The target was a CPCC family cysteine-rich protein from Enterobacter cloacae.

Target sequence: MEQAMMNNGSYPCPCCANKTIDEPGCYEICPVCGWEDDPVQSADPDFSGGANSPSLNEAKRAFNEQYLRLSLQRALLGNVTPNIRAVITELSGKNISLLFYFEGEVDDDDEELASVIETEIIADFDDDFTVDTIVQRLDYPQRIKNTNGLLVYLRKE

Starting minibinder sequence: NMSKEEEYEEIKEFRDSRISEQKELQEELIEELGEEEAEETEEFQRTVRAMKHLKQKFREKVEALLQ

In silico complex, binder last:
């Protein structure tokens, strides 16, 4: 008896790339990300208001941002030390940025830790993604500086 | 004050240690599943991407050091 092959569709979803589509351009709904495969939005990836409210490019960005948040949450498991005050990430196209604020002098162990987390994240993404990491000292009670990025970790003070 | 040679060895040791960790994960998967099936897992593919990244970062750090 063959099992149902939910994850073994013939074609990748235009939004999330999981192989969940049996016939491209036939308005199938991807069970992973919820994108409805509208051929008009595939042909014009900035077109909003097709079968999906967002455009394909908007939906891809939203999916990748949520995936990045989850990837960073996983990478932080077991890697948060008392010296980390905040971890901020941003996705711009296929470029991932990481920003670590540390308490006290940033030493070799802190930089190695940031590199470990960076590597765990980029391993979750395809080869055309890049990641760049900045580590900075910012001692309490200085406030975490505003960025446009996603604040994923904030130390309780 | 580290010399450039000392900095290079430190960067290389970091890369090698991190690559060894990834190879250990690969070996564990191969022992559990066999080589062919292990290589098809997402966990194994993550190690491949991690090692590629570590090698690229090593090249970037060495290039910066030699400027």
């Amino acid at each position: 008896m063959e099992q149902a092959m939910m994850n073994n569709g013939s074609y990748p979803c235009p939004c999330c790339a999981n192989k969940t589509i049996d016939e491209p351009g036939c308005y199938e709904i991807c069970p992973v990300c919820g994108w409805e495969d509208d051929p008009v939005q595939s042909a014009d990836p900035d077109f909003s208001g097709g079968a999906n409210s967002p455009s394909l490019n908007e939906a891809k960005r939203a999916f990748n941002e949520q995936y990045l948040r989850l990837s960073l949450q996983r990478a932080l498991l077991g890697n948060v030390t008392p010296n980390i005050r905040a971890v901020i990430t941003e996705l711009s196209g296929k470029n991932i940025s990481l920003l670590f604020y540390f308490e006290g002098e940033v030493d070799d162990d802190d930089e190695e830790l940031a590199s470990v987390i960076e590597t765990e994240i980029i391993a979750d993404f395809d080869d055309d993604f890049t990641v760049d990491t900045i580590v900075q000292r910012l001692d309490y009670p200085q406030r975490i500086k505003n960025t446009n990025g996603l604040l994923v970790y904030l130390r309780k003070e | 004050n580290m010399s450039k040679e000392e900095e290079y060895e430190e960067i290389k040791e970091f890369r090698d240690s991190r690559i060894s960790e990834q190879k250990e994960l690969q070996e564990e998967l191969i022992e559990e599943l066999g080589e062919e099936e292990a290589e098809e897992t997402e966990e194994f593919q993550r190690t491949v991407r991690a090692m590629k990244h570590l090698k690229q970062k090593f090249r970037e750090k060495v290039e910066a050091l030699l400027q």

Every structure and outcome here was predicted computationally, and none was tested by experiment.

## Variant 1: K57E

The starting design served as the reference. Its K57, in helix 3, formed a salt bridge with target D132. Following K57E, predicted affinity for the target decreased sharply. The variant could not be placed on the target with confidence, so its contacts were unknown. Reversing the charge probably turned attraction to the aspartate into repulsion, and K57 was kept.

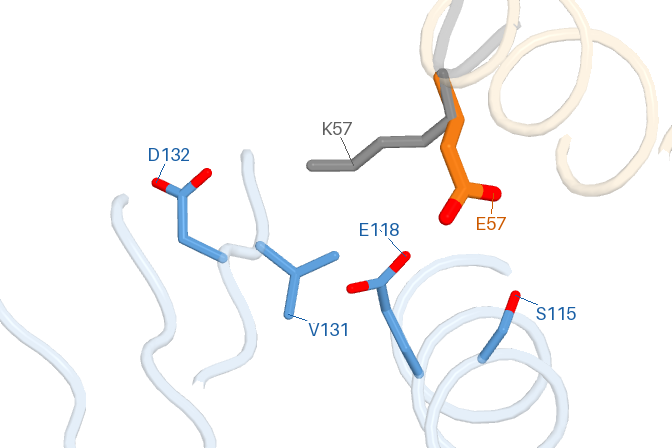
K57E laid onto the starting design's pose near target S115, E118, V131 and D132, with the old side chain gray, the new one orange and target residues blue. In every panel, a dashed line is a polar contact in that particular model; the discussion ignores those that don't recur across predictions.

## Variant 2: E10R

Binder E10, in helix 1, lay close to the like-charged target D108. By the model's reckoning, the E10R variant was a much stronger binder than the reference. R10 rested against D108 and formed salt bridges with target D108 and E112, so the gain likely came from replacing repulsion with attraction. Binder F14 also gained contact with target V116, although binder E7 now sat near D108, another pairing of negative charges. E10R was carried forward as the new reference.

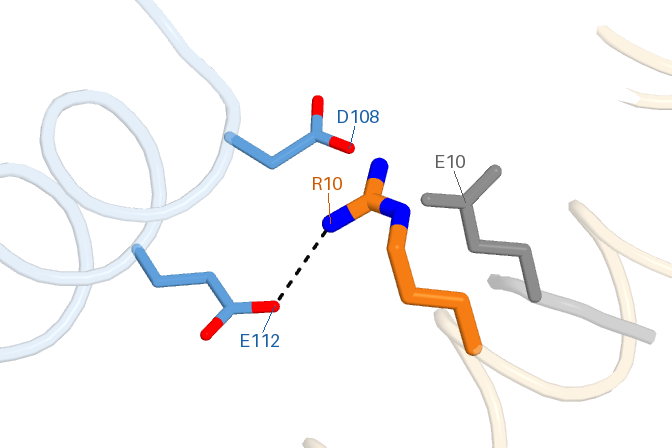
E10R beside target D108 and E112.

## Variant 3: R46A

Binder R46, in helix 3, formed salt bridges with target E120 and D124, hydrogen-bonded to the E120 backbone and lay against A123. Bearing R46A, the binder was predicted to bind the target far less strongly. No reliable binding arrangement emerged. Alanine has no charge, side-chain hydrogen-bond donors or reach, and its effect suggested that the arginine anchored helix 3. R46 stayed.

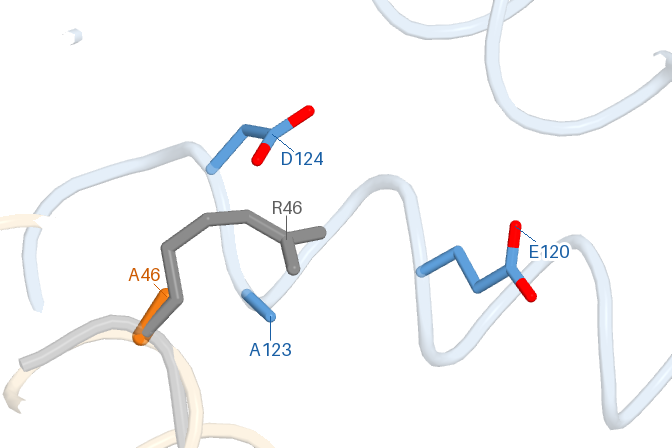
R46A with target E120, A123 and D124.

## Variant 4: R10S

In the reference, binder R10 leaned on target D108 and paired with the charges of D108 and E112. With R10S, the modelled result was a large loss of binding. S10 made no lasting contact with the target. Binder E7 was no longer close to D108, but that relief evidently did not compensate. Serine was probably too short to reach the acidic patch and had no charge to attract it, so R10 was retained.

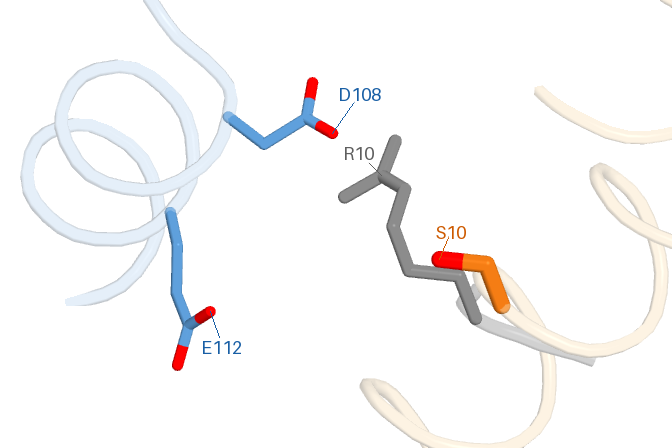
R10S near target D108 and E112.

## Variant 5: T41E

Binder T41 sat in the loop before helix 3 and had no consistent contact with the target. Following T41E, computed affinity fell steeply relative to the reference. The placement of the binder became uncertain, and no direct contact explained why. Threonine often caps the start of a helix, so the mutation may have disturbed the binder's fold, or the added negative charge may have suited the acidic target poorly. It was not kept.

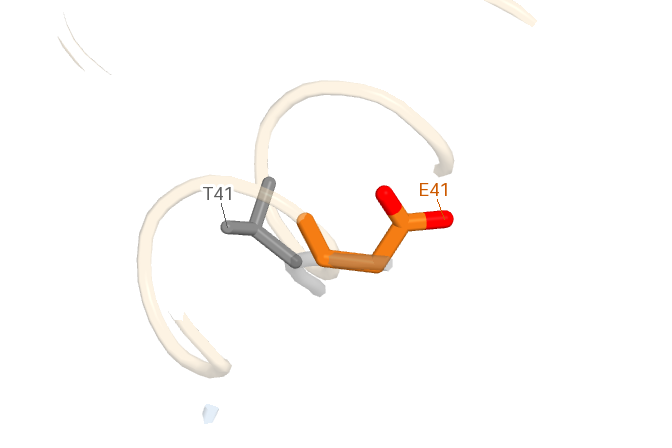
T41E, with no target residue close enough to be drawn.

## Variant 6: R10Y

This mutation put an aromatic ring in place of binder R10, the salt-bridge partner of target D108 and E112. The model rated the R10Y variant a weaker binder than the reference. Y10 still lay against D108 and hydrogen-bonded to E112. Binder R18 gained hydrogen bonds to target S115 and T119, while binder F14 lost V116 and binder E7 no longer neighbored D108. Tyrosine's reach and hydroxyl probably made the loss milder than with serine, but could not replace the charge. R10 remained.

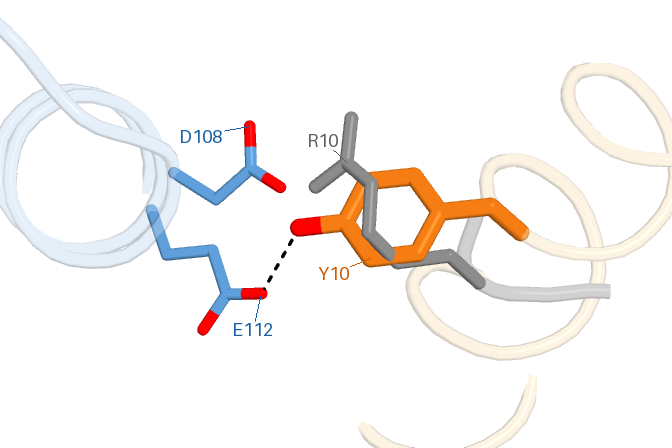
R10Y alongside target D108 and E112.

## Variant 7: T41S

Binder T41, the loop residue with no regular target partner, was changed to serine. Bearing T41S, the binder was expected to bind the target with about the same strength as the reference. S41 likewise made no sustained contact. Serine keeps a small, neutral side chain with a hydroxyl, which fitted either the helix-capping or the charge explanation for T41E without deciding between them. The reference was unchanged.

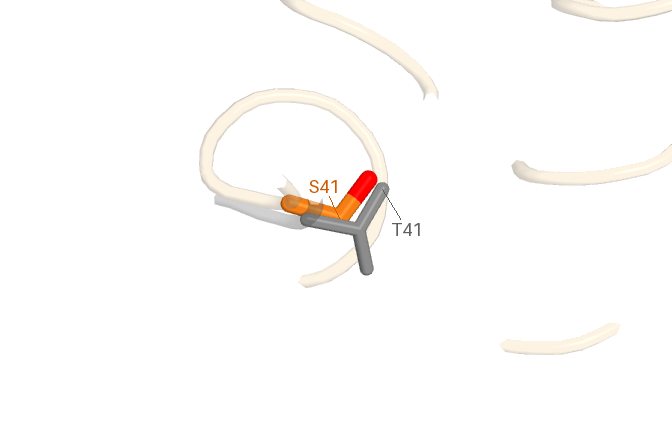
T41S, with no target residue lying within drawing range.

## Variant 8: E43R

Binder E43, early in helix 3, did not consistently touch the target. Adopting E43R brought essentially no change in predicted binding. R43 found no stable partner either. The same charge reversal had mattered greatly at position 10, which suggested that a positive charge paid off only when placed within reach of the target's carboxylates. E43 stayed.

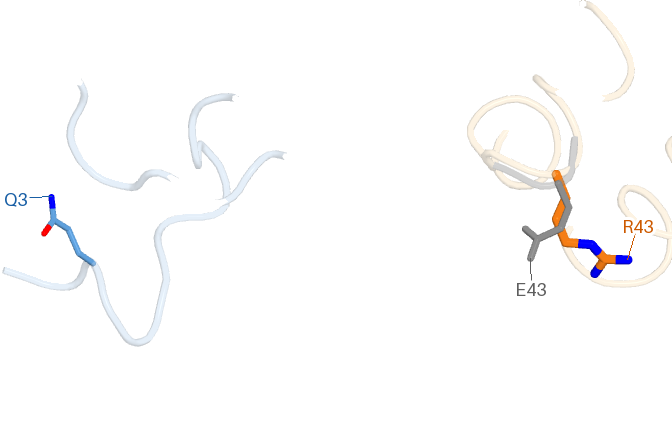
E43R with target Q3.

## Variant 9: R10Q

Glutamine replaced binder R10, which had engaged the acidic target pair D108 and E112. Following R10Q, predicted affinity decreased greatly against the reference. Q10 held no persistent target contact. Binder R18 picked up a hydrogen bond to target T119, binder F14 lost V116, and binder E7 was no longer near D108. A fairly long polar side chain was apparently insufficient, since glutamine offered neither arginine's charge nor tyrosine's broad surface. R10 was kept.

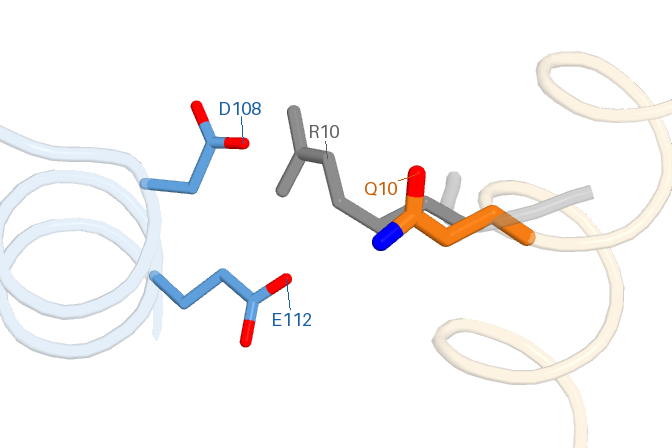
R10Q near target D108 and E112.

## Variant 10: F14V

Binder F14, in helix 1, lay across target E112, S115 and V116. By the model's estimate, the F14V variant was a weaker binder than the reference. V14 only grazed E112. Binder R18 settled against target S115 and hydrogen-bonded to its side chain and backbone, while binder R10 lost its packing and salt bridge with target D108, and E7 also left that residue's vicinity. Valine, though hydrophobic, was probably too small to cover the surface under the ring. F14 was retained.

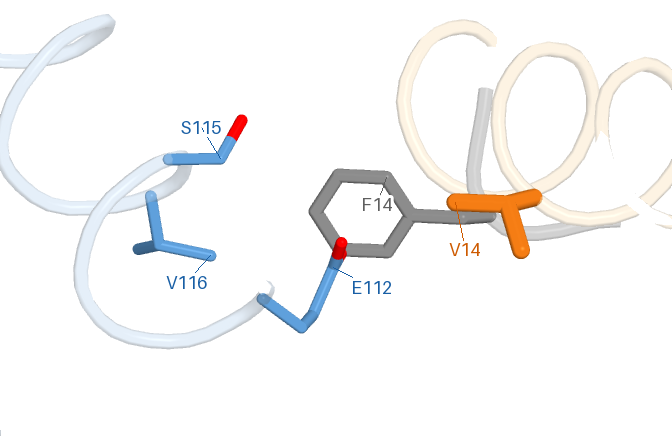
F14V facing target E112, S115 and V116.

## Variant 11: F14S

Serine was substituted for binder F14, whose ring covered target E112, S115 and V116. Bearing F14S, the binder bound the target less strongly in the prediction. S14 hydrogen-bonded to E112, and the surroundings changed as with valine: binder R18 engaged target S115, and binder R10 and E7 parted from target D108. The new hydrogen bonds apparently could not make up for the lost packing and salt bridge, and the mutation was dropped.

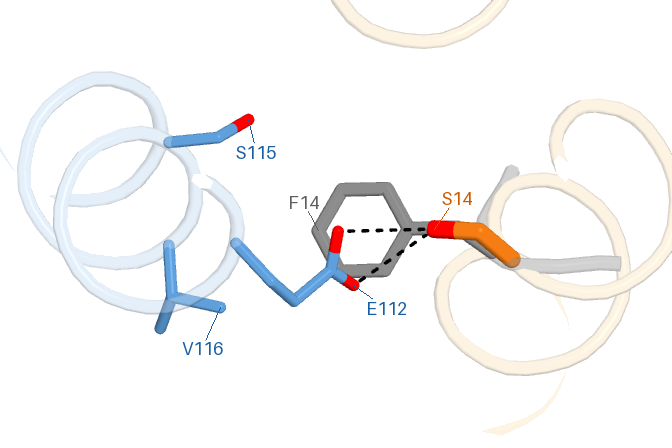
F14S with target E112, S115 and V116.

## Variant 12: K52R

Binder K52, in helix 3, formed a salt bridge with D127 in a target loop. With K52R, the computed result was no appreciable change in binding. R52 made the same salt bridge and nothing more. Either positive side chain seemed adequate here, although so conservative a swap could not show how much the bridge contributed. The reference kept K52.

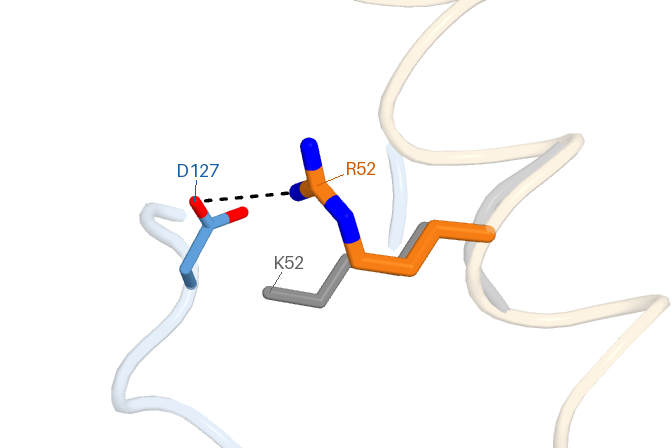
K52R next to target D127.

## Variant 13: F14H

Histidine took the place of binder F14 over target E112, S115 and V116. Following F14H, modelled affinity decreased relative to the reference. H14 rested on E112 alone. Binder R10 lost its salt bridge to E112, while binder R18 gained one and also hydrogen-bonded to S115. Binder E7 was no longer beside target D108. The smaller, more polar ring probably covered this patch less well, so aromatic character alone did not seem enough. F14 stayed.

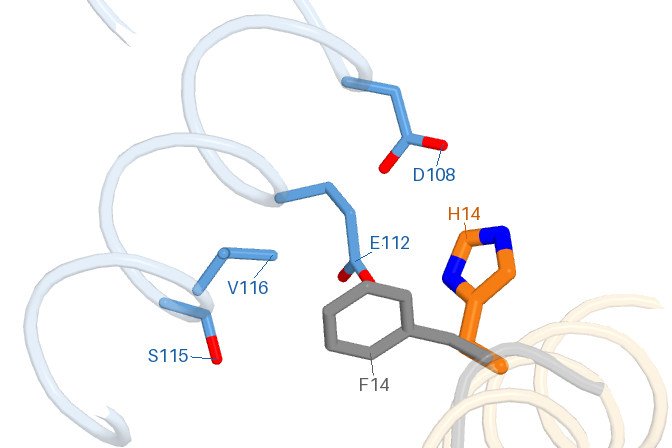
F14H among target D108, E112, S115 and V116.

## Variant 14: R49K

Binder R49, in helix 3, lay against target A123 and hydrogen-bonded to the backbones of A123 and F125. The model judged the R49K variant a weaker binder than the reference. K49 kept the packing on A123 and the bond to F125, but lost the bond to A123. With charge conserved, the likely cause was geometry: arginine's broad guanidinium group can bridge neighboring backbone carbonyls more readily than lysine's amine. R49 was kept.

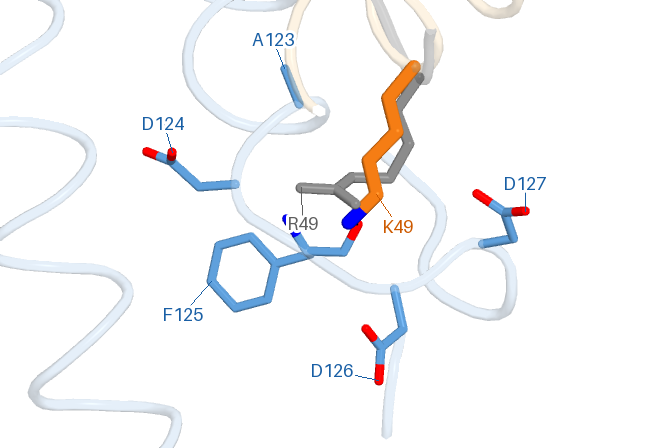
R49K beside target A123, D124, F125, D126 and D127.

## Variant 15: F14D

Aspartate replaced binder F14, which sat on target E112, S115 and V116. Bearing F14D, the binder was predicted to bind the target much less strongly. D14 brought a negative charge close to E112. Binder R10 lost its salt bridge to E112 and its packing on target D108, binder E7 no longer approached D108, and binder R18 again engaged S115. Repulsion on top of lost packing probably explained why this fared worse than valine, serine or histidine. The reference stood.

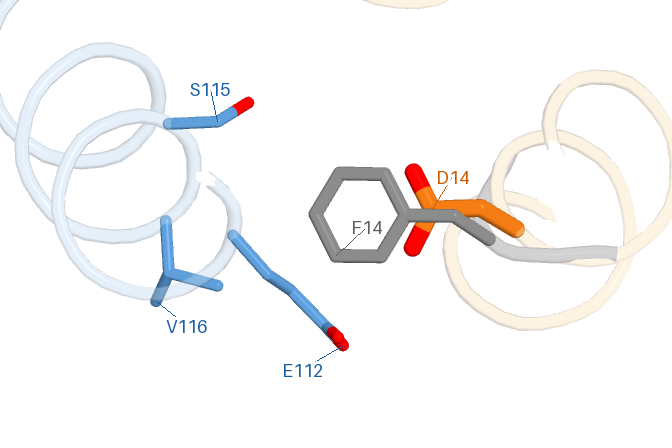
F14D near target E112, S115 and V116.

## Variant 16: E43S

Binder E43, which had no steady partner on the target, was shortened to serine. Taking on E43S left predicted binding about where it was. S43 also formed no enduring contact. Negative, positive and neutral side chains had now performed alike here, suggesting that the position lay outside the working interface. The mutation was not carried forward.

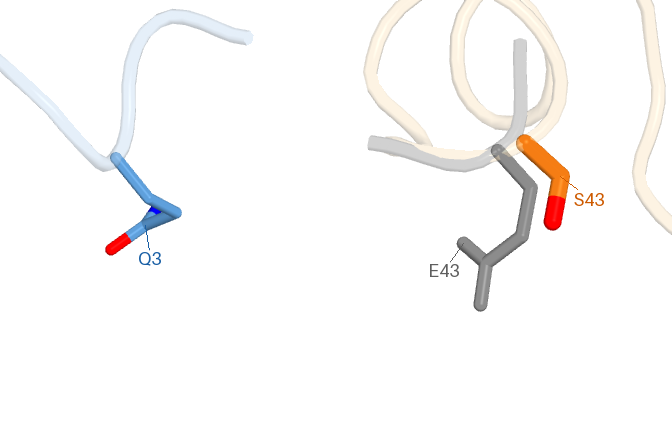
E43S with target Q3.

## Variant 17: E7R

In the reference, binder E7 sat one helical turn from R10 and close to the like-charged target D108. Following E7R, predicted affinity for the target increased. R7 formed a salt bridge with D108, and R10 gained one with target D109. The mutation likely helped both by removing repulsion and by letting the arginines share the acidic patch. This variant became the reference.

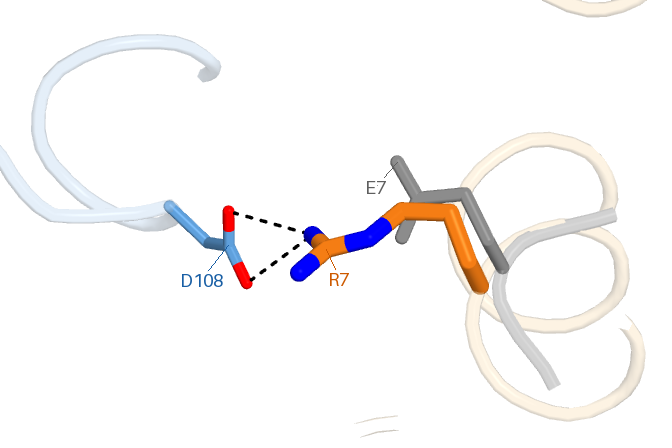
E7R beside target D108.

## Final design

The best design overall carried E7R+E10R. It was predicted to bind far more strongly than the starting design, with a confidently modelled interface.

Final sequence: NMSKEERYERIKEFRDSRISEQKELQEELIEELGEEEAEETEEFQRTVRAMKHLKQKFREKVEALLQ

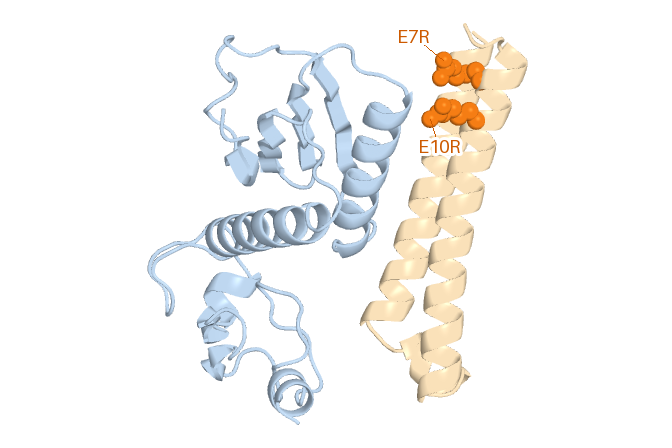
The final complex, with the target pale blue, the binder pale orange and the side chains that differ from the start shown as orange spheres.

## What the target favored

The predictions favored positive side chains aimed directly at the target's acidic helical surface. On binder helix 1, R7 paired with target D108, while R10 rested on D108 and paired with D109 and E112. Position 14 favored a large hydrophobic ring over target E112, S115 and V116, with phenylalanine beating every replacement tried.

On binder helix 3, the predictions favored arginine at 46 for target E120 and D124, and arginine over lysine at 49 for the backbone of target A123 and F125. Position 57 favored lysine over glutamate, with K57 pairing with target E118 in the final model, rather than D132 as at the start.

Binder R18 contacted target V116 and E120, H53 met E118, T119 and I122, and L54 lay on T119, but these positions were never mutated. Binder position 52 accepted lysine or arginine, though its bridge to target D127 was not among the final contacts. Position 43 tolerated both changes tried, and 41 accepted threonine or serine.

The predictions argued against acidic residues at binder positions 7, 10, 14, 41 and 57, against neutral replacements for R10, and against shrinking F14 or R46.